# Reshaping a minibinder against a STAS domain protein

The target was a STAS domain-containing protein from Phycisphaerae.

Target sequence: MQPDSTGQSMFVTPRVEGRCLTLRLRGPSINERESFIITTEAAKSIEAADDVCAFLVLDMQEISFISSMGIGMLLDLRKRATARKMKIVLANVGDQLNTLLSIVKLEKLLSVCNSERDLKRALR

Starting binder: DEEREFLEALKKLSKRDRAEIRREAEEAVRELDRNGDDDDDAMERFMRVLDRLYRILRRLMRRRRRRRR

Co-folded model of the target and the binder:
């Protein structure tokens, strides 16, 4: 799926600031195809991150829907972040995803931040 | 619109189905939290729980979509 071929116009927009690698996931939906592409692109950024990066922040502001495969993708990214000694944090998570995480108890594995104060706290 | 239908299906999830999903998911999540990426069995169990939840939600969406009684 794509944007036009202008190079790296992908499903993931990475940004490094301080100790955070932030990946904005492009929406609106994460189904099976998007999950595969996002995983591939995110893995490159996670592997290339400087050792000072301690946090993987997934910016979910564009995401309106996520499939079961998309949830699996989040767990795979957590696994990859842990391998690099980075803590995964989900930012700007909408009500639907928050409800899903609560139903399946994933908030124990995925730190969710819905405000700047929550994010600041999680990044300590 | 698909997002709205999905959210409404989440609201219609029965207390029994919700409790079963939470129980099964909690077991798998505890193992994933403890063992990390070395526990493929826990991951598989968790994904089965997710697949079950999404099947229930799709069924609830189908009912809403259609014939009323």
């Amino acid at each position: 799926m794509q944007p036009d071929s202008t190079g790296q116009s992908m499903f993931v927009t990475p940004r490094v600031e301080g100790r955070c690698l932030t990946l904005r996931l492009r929406g609106p939906s994460i189904n099976e195809r998007e999950s595969f592409i996002i995983t591939t692109e995110a893995a490159k950024s996670i592997e290339a991150a400087d050792d000072v990066c301690a946090f993987l922040v997934l910016d979910m502001q564009e995401i309106s829907f996520i499939s079961s495969m998309g949830i699996g993708m989040l767990l795979d990214l957590r696994k990859r972040a842990t391998a690099r000694k980075m803590k995964i944090v989900l930012a700007n998570v909408g009500d639907q995803l928050n409800t899903l995480l609560s139903i399946v108890k994933l908030e124990k594995l995925l730190s969710v931040c819905n405000s700047e104060r929550d994010l600041k706290r999680a990044l300590r | 619109d698909e997002e709205r239908e999905f959210l409404e299906a989440l609201k219609k999830l029965s207390k029994r189905d919700r409790a079963e999903i939470r129980r099964e998911a909690e077991e798998a999540v505890r193992e994933l939290d403890r063992n990390g990426d070395d526990d493929d069995d826990a991951m598989e169990r968790f994904m089965r729980v997710l697949d079950r939840l999404y099947r229930i939600l799709r069924r609830l969406m189908r009912r809403r979509r259609r014939r009323r009684r």

Every structure and outcome here was predicted by computer, and nothing was measured in an assay.

## 1. Val29→Ile/Tyr54→Trp

We began with two larger side chains. The binder's Val29, in helix 2, touched the target's Lys105, Lys108 and Leu109. Tyr54, in helix 3, lay against the target's Ser67, Ser68 and Leu100 and hydrogen-bonded to its Ile66 backbone.

The modelled interaction got weaker, so the starting binder remained the current lead. Trp54 kept the bond, but Ile29 lost Lys105 and the binder's Leu32 lost Leu109. The added bulk may have crowded the interface.

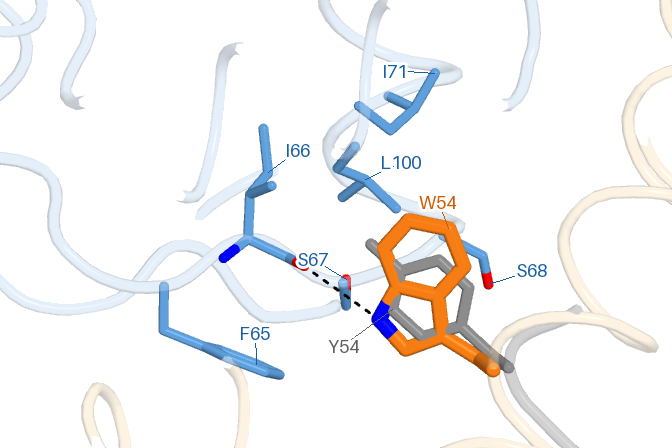
Tyr54→Trp near the target's Ile66, Ser68 and Leu100, with the old side chain gray, the new one orange and target residues blue. Only one of the repeated predictions is pictured each time, with dashes for its possible hydrogen bonds; the text follows the consensus of the predictions, so the two can differ.

## 2. Glu3→Phe/Tyr54→Thr

Next, a ring replaced Glu3, which rested on the target's Ser64 and Phe65 from helix 1, while Tyr54 gave up its ring.

The predicted loss was large. Phe3 kept the same partners, but Thr54 only grazed Ser68. Threonine was probably too short to fill tyrosine's place.

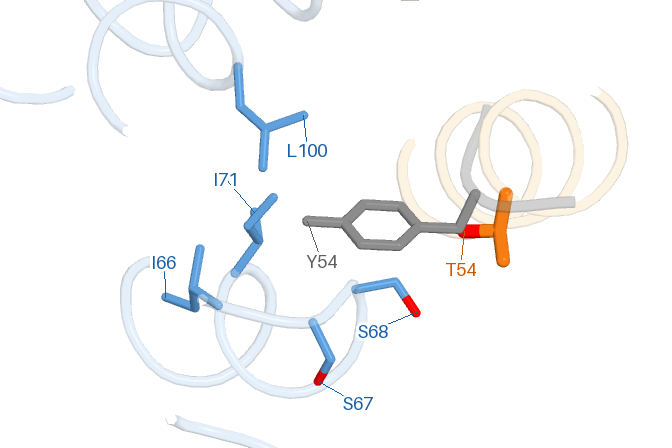
Tyr54→Thr beside the target's Ile66, Ser68 and Leu100.

## 3. Phe6→Pro/Leu10→Lys

Both replacements fell in helix 1, where Phe6 met the target's Phe65 and Gln96, and Leu10 met its Thr99 and Leu100.

This pair was predicted to be harmful. Pro6 retained only Phe65, and Lys10 lay against Leu100 and Ile103. Proline strains helices and a charge sits poorly among nonpolar groups, so either could have been responsible.

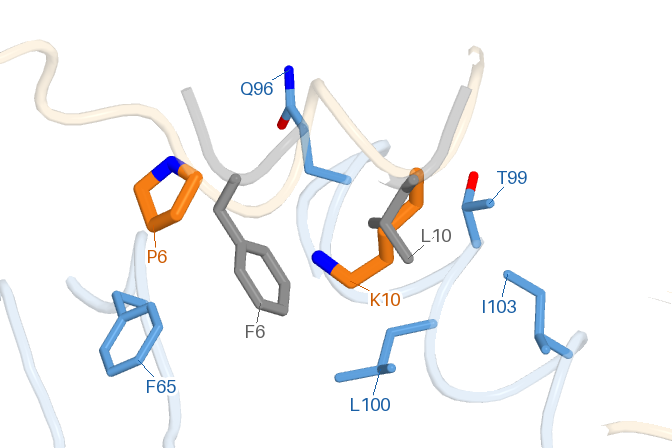
Phe6→Pro/Leu10→Lys with the target's Phe65, Gln96, Leu100 and Ile103.

## 4. Ala25→Ile/Leu32→Ala

Along helix 2, we saw one residue grow and another shrink. Ala25 had touched the target's Val104, and Leu32 its Leu109.

The modelled interaction got much weaker. Ile25 added Lys105, but Ala32 had no lasting contact, and the binder's Val29 lost all its partners. Extra bulk at one point and missing support at another may have shifted the helix.

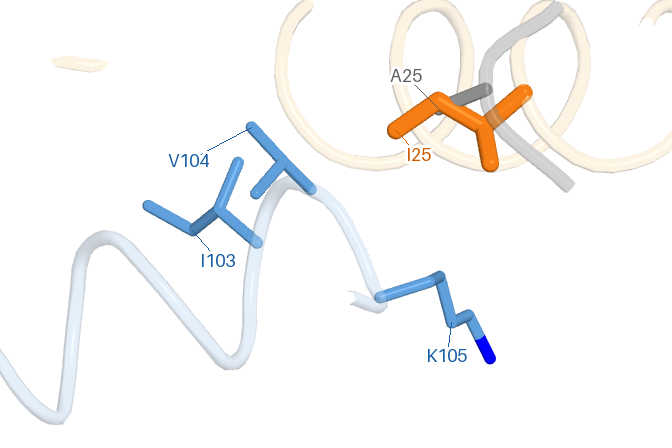
Ala25→Ile beside the target's Ile103, Val104 and Lys105.

## 5. Arg22→Met/Leu32→Asp

Arg22, in helix 2, hydrogen-bonded to the target's Ser102 backbone and touched Ile103 and the like-charged Lys105. It became methionine, while Leu32, against the target's Leu109, became aspartate.

A large predicted loss followed. The binder could not be placed reliably, leaving no contacts to interpret. Losing the hydrogen bond or putting a charge beside leucine could have contributed.

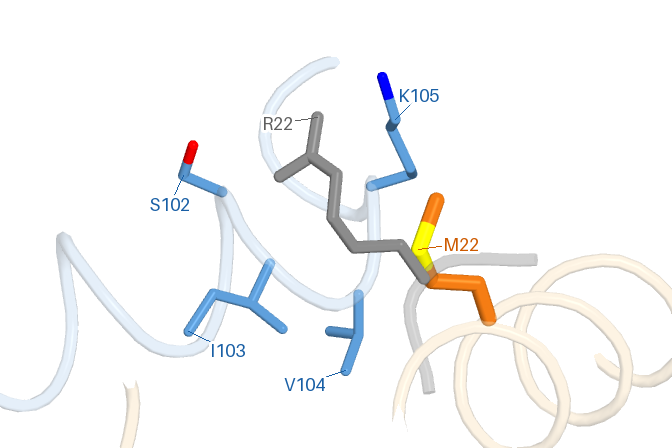
Arg22→Met with the target's Ser102, Ile103 and Lys105.

## 6. Leu50→Ile/Tyr54→Phe

In helix 3, Leu50 sat against the target's Ile71 and Val104. It became isoleucine, and Tyr54 shed the hydroxyl that bonded to the target's Ile66.

The design was predicted to be harmless, but the current lead stayed. Ile50 added Ser68, and Phe54 preserved the ring's packing without the bond. Perhaps the ring mattered more than the hydroxyl.

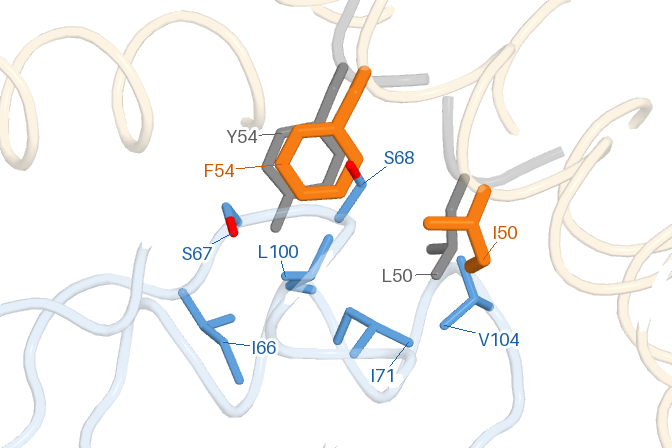
Leu50→Ile/Tyr54→Phe among the target's Ile66, Ser68, Ile71 and Val104.

## 7. Leu53→Phe/Tyr54→Asn

What about moving the ring one position along helix 3? Leu53, which only brushed the target's Leu100, Ile103 and Val104, became phenylalanine, and Tyr54 became asparagine.

The modelled interaction weakened sharply. Phe53 settled against all three residues, but Asn54 held no consistent contact. A neighboring ring apparently could not substitute for one at 54.

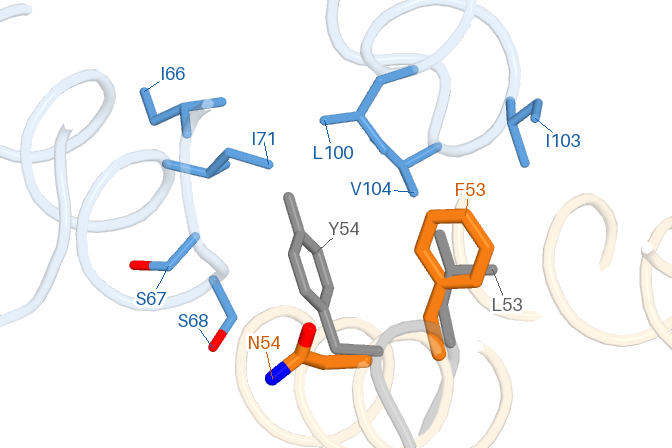
Leu53→Phe/Tyr54→Asn with the target's Ser68, Leu100, Ile103 and Val104.

## 8. Leu13→Met/Asp33→Leu

These positions were peripheral. Leu13, in a loop, skimmed the target's Ile103, and Asp33, in helix 2, skimmed its Leu109.

Predicted binding hardly moved, and neither replacement was kept. Met13 had no stable partner, while Leu33 reached Lys108 and Leu109. The added contacts brought no net benefit.

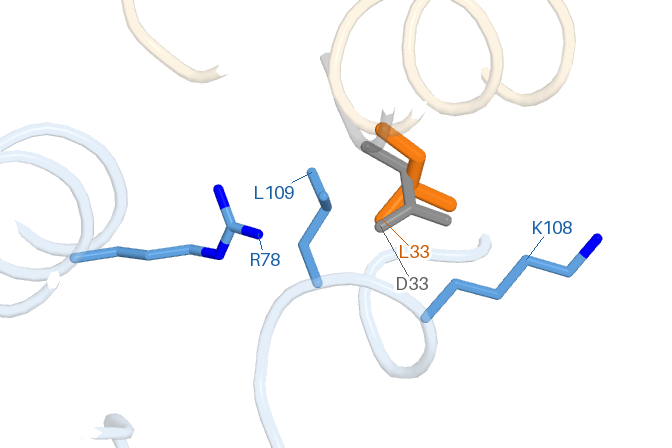
Asp33→Leu near the target's Arg78, Lys108 and Leu109.

## 9. Leu32→Gln/Tyr54→Phe

Here Leu32, the partner of the target's Leu109, turned polar, and Tyr54 again lost its hydroxyl.

The combination was predicted to be very harmful. Gln32 left Leu109 and only grazed Arg78, whereas Phe54 stayed on Ser67, Ser68 and Leu100. Since design 6 tolerated Phe54, lost nonpolar packing at 32 was the likelier cause.

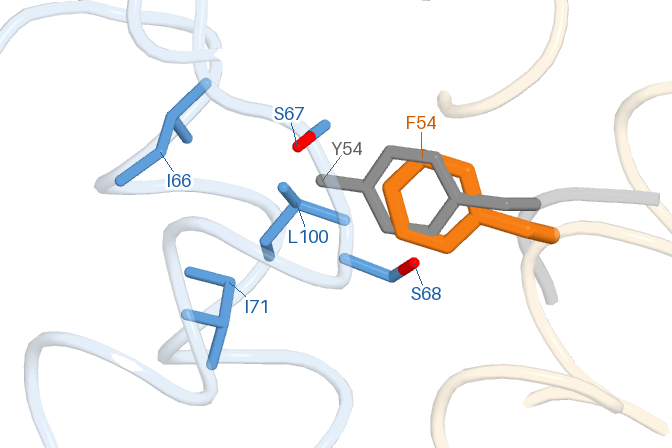
Tyr54→Phe beside the target's Ile66, Ser68 and Leu100.

## 10. Ile21→Phe/Leu32→Met

Leu32, against the target's Leu109, now became methionine. Also in helix 2, Ile21, lightly touching the target's Ile103 and Val104, became phenylalanine.

There was no clear predicted gain or loss, so the current lead held. Phe21 just reached Ile103, and Met32 kept Leu109. A sizeable nonpolar side chain seemed sufficient at 32.

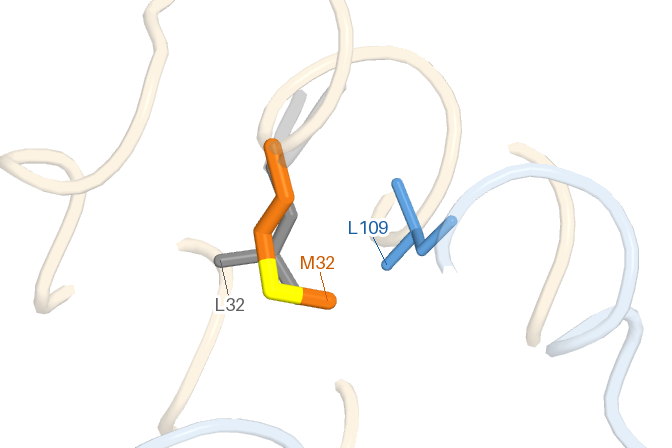
Leu32→Met beside the target's Leu109.

## 11. Phe46→Tyr/Asp51→Asn

Back in helix 3, Phe46 nestled against the target's Leu75, Val104 and Leu106, and Asp51 hydrogen-bonded to its Ser68. One gained a hydroxyl and the other lost its charge.

The modelled interaction got stronger, and this became the current lead. Tyr46 touched Leu75, Val104 and Leu109 and hydrogen-bonded to the Val104 backbone. Asn51 kept the Ser68 bond, and the binder's Glu26 formed a salt bridge with Lys105. Either the new bonds or a neutral side chain that was easier to bury could explain the result.

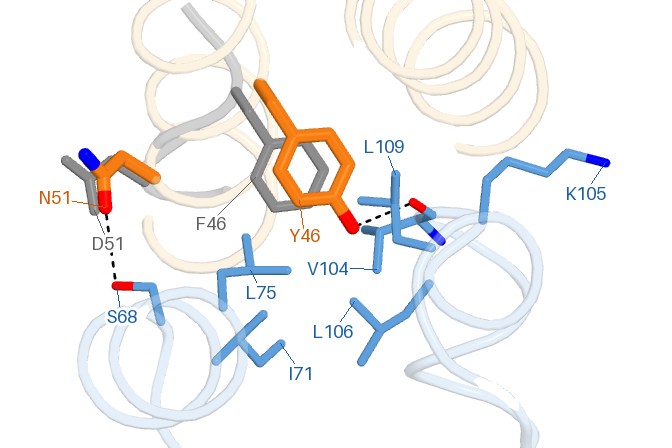
Phe46→Tyr/Asp51→Asn with the target's Ser68, Leu75, Val104 and Leu109.

## 12. Phe6→Tyr/Val29→Ala

In the current lead, Phe6 touched the target's Phe65, and Val29 its Lys108 and Leu109. The first gained a hydroxyl and the second was trimmed.

This brought a predicted gain, and both replacements were carried forward. Tyr6 stayed on Phe65, and Ala29 kept only Leu109. The binder's Glu26 reached Lys108, and its Arg22 bonded to the Ser102 backbone. A smaller residue at 29 may have let helix 2 settle, although Tyr6's share was unknown.

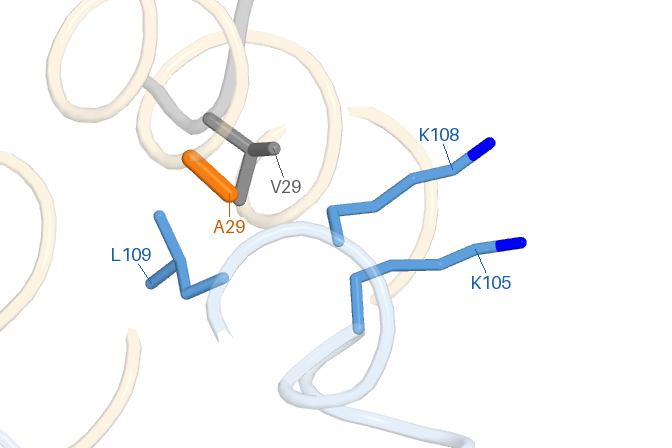
Val29→Ala near the target's Lys105, Lys108 and Leu109.

## 13. Leu7→Tyr/Leu50→Val

Leu7, in helix 1, touched the target's Gln96 and became tyrosine. Leu50, against the target's Ile71 and Val104, shortened to valine.

The pair was predicted to be helpful and gave us a new current lead. Tyr7 spanned Phe65, Gln96 and Leu100 and hydrogen-bonded to the Ser64 backbone. Val50 added Ser68, while the binder's Leu53 engaged Ile103 and Val104, and its Tyr54 reached Ile71. The ring plausibly filled a gap while valine let helix 3 sit closer.

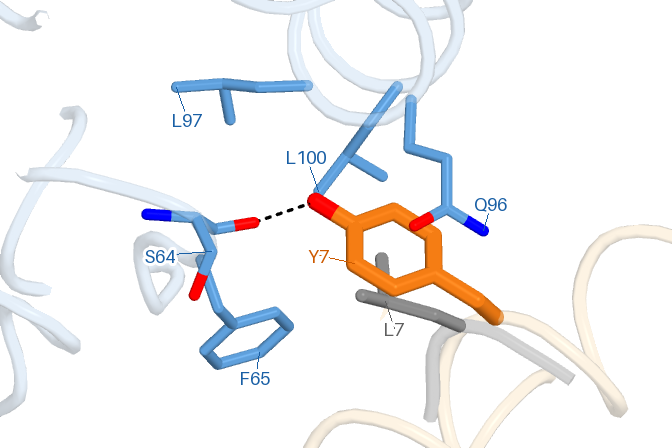
Leu7→Tyr among the target's Ser64, Phe65, Gln96 and Leu100.

## 14. Arg4→Asp/Tyr54→Phe

Arg4, in helix 1, had no regular target partner, and its charge was reversed. Tyr54, now touching the target's Phe65, Ser67, Ser68, Ile71 and Leu100, lost its hydroxyl.

The modelled interaction was essentially unchanged, and the current lead stayed. Asp4 remained unengaged, and Phe54 kept those partners without the Ile66 bond, again suggesting that the bond was dispensable.

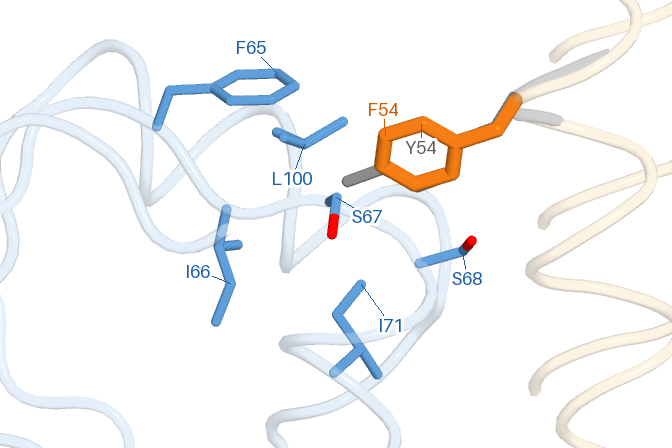
Tyr54→Phe amid the target's Phe65, Ile66, Ile71 and Leu100.

## 15. Arg22→Lys/Tyr54→Phe

These replacements altered two residues bonded to the target's backbone, Arg22 at Ser102 and Tyr54 at Ile66.

They were predicted to be harmless, though neither was adopted. Both bonds disappeared, but Lys22 still lay along Ile103 and Lys105, and Phe54 held its place. Packing apparently sufficed.

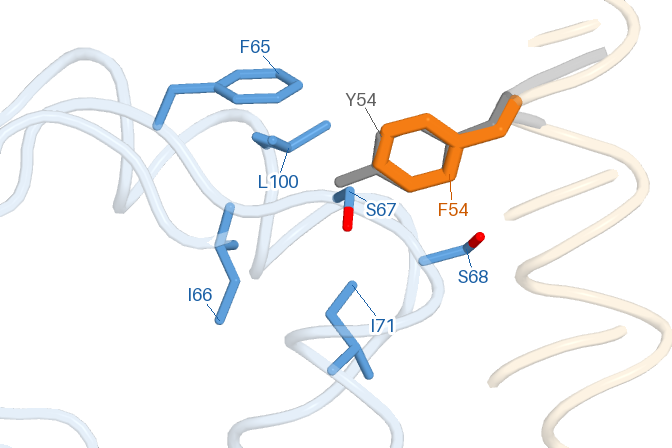
Tyr54→Phe with the target's Ile66, Ser67 and Ser68.

## 16. Glu3→Pro/Leu32→Ile

Glu3 hydrogen-bonded to the target's Ser29 and Ser64 and touched its Phe65. It became proline, while Leu32, on the target's Leu109, became isoleucine.

Predicted binding stayed level, leaving the current lead in place. Pro3 kept only Phe65, and Ile32 retained Leu109. Proline is often tolerated in a helix's first turn, and isoleucine preserved the nonpolar character at 32.

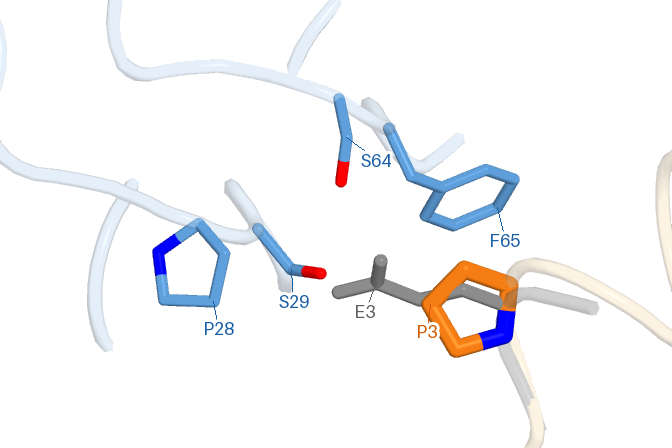
Glu3→Pro near the target's Ser29, Ser64 and Phe65.

## 17. Tyr7→Ser/Tyr54→Asn

Tyr7 and Tyr54 both touched the target's Phe65 and Leu100 and bonded to its backbone. Each became small and polar.

The modelled interaction got weaker, and the design was set aside. Ser7 scarcely reached Gln96, and Asn54 retained only Ser68. Removing both rings probably left this nonpolar patch poorly covered.

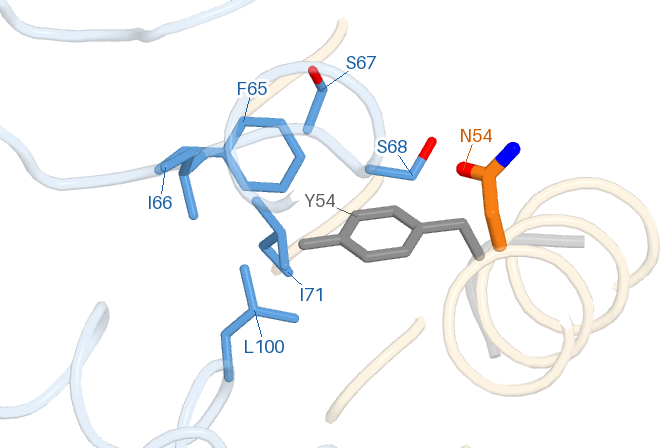
Tyr54→Asn with the target's Phe65, Ser68 and Leu100.

## 18. Leu53→Phe/Tyr54→Phe

Leu53, against the target's Ile103 and Val104, became phenylalanine, as did Tyr54, bonded to the target's Ile66.

No appreciable change was predicted, and the current lead stood. Phe53 added Leu100, though the binder's Tyr7 lost it, and Phe54 kept its packing. The contrast with design 7 again pointed to the ring at 54, although the backgrounds differed.

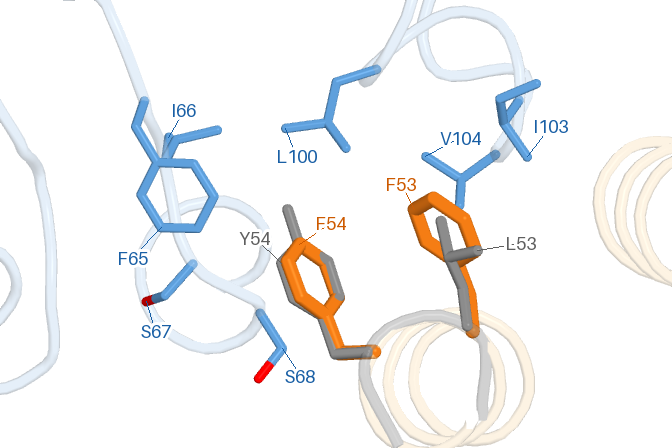
Leu53→Phe/Tyr54→Phe with the target's Phe65, Leu100, Ile103 and Val104.

## What this target wants

Design 13 was the best overall, carrying Phe6→Tyr/Leu7→Tyr/Val29→Ala/Phe46→Tyr/Leu50→Val/Asp51→Asn. Its interface was modelled with confidence, and its predicted binding was far stronger than the starting binder's.

Final binder: DEEREYYEALKKLSKRDRAEIRREAEEAARELDRNGDDDDDAMERYMRVVNRLYRILRRLMRRRRRRRR

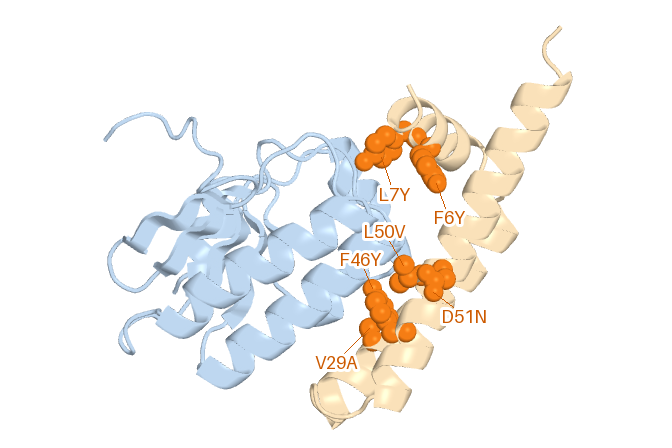
The final complex, with the target pale blue, the binder pale orange and side chains that differ from the start as orange spheres.

Because replacements came in pairs, individual preferences remain inferences. Most consistently, the predictions favored tyrosine or phenylalanine at binder position 54, over the target's Ser68, Ile71 and Leu100, and leucine, isoleucine or methionine at 32, against its Leu109.

They also favored binder tyrosines at 7 and 46, combining packing with hydrogen bonds to the target's Ser64 and Val104 backbones. These arrived alongside Tyr6 on the target's Phe65, compact residues at 29 and 50, and neutral Asn51 facing its Ser68.

The predictions argued against small side chains at binder position 54 and small or polar ones at 32. More tentatively, they disfavored extra bulk at 25 or 29, tryptophan at 54, and proline at 6 together with lysine at 10.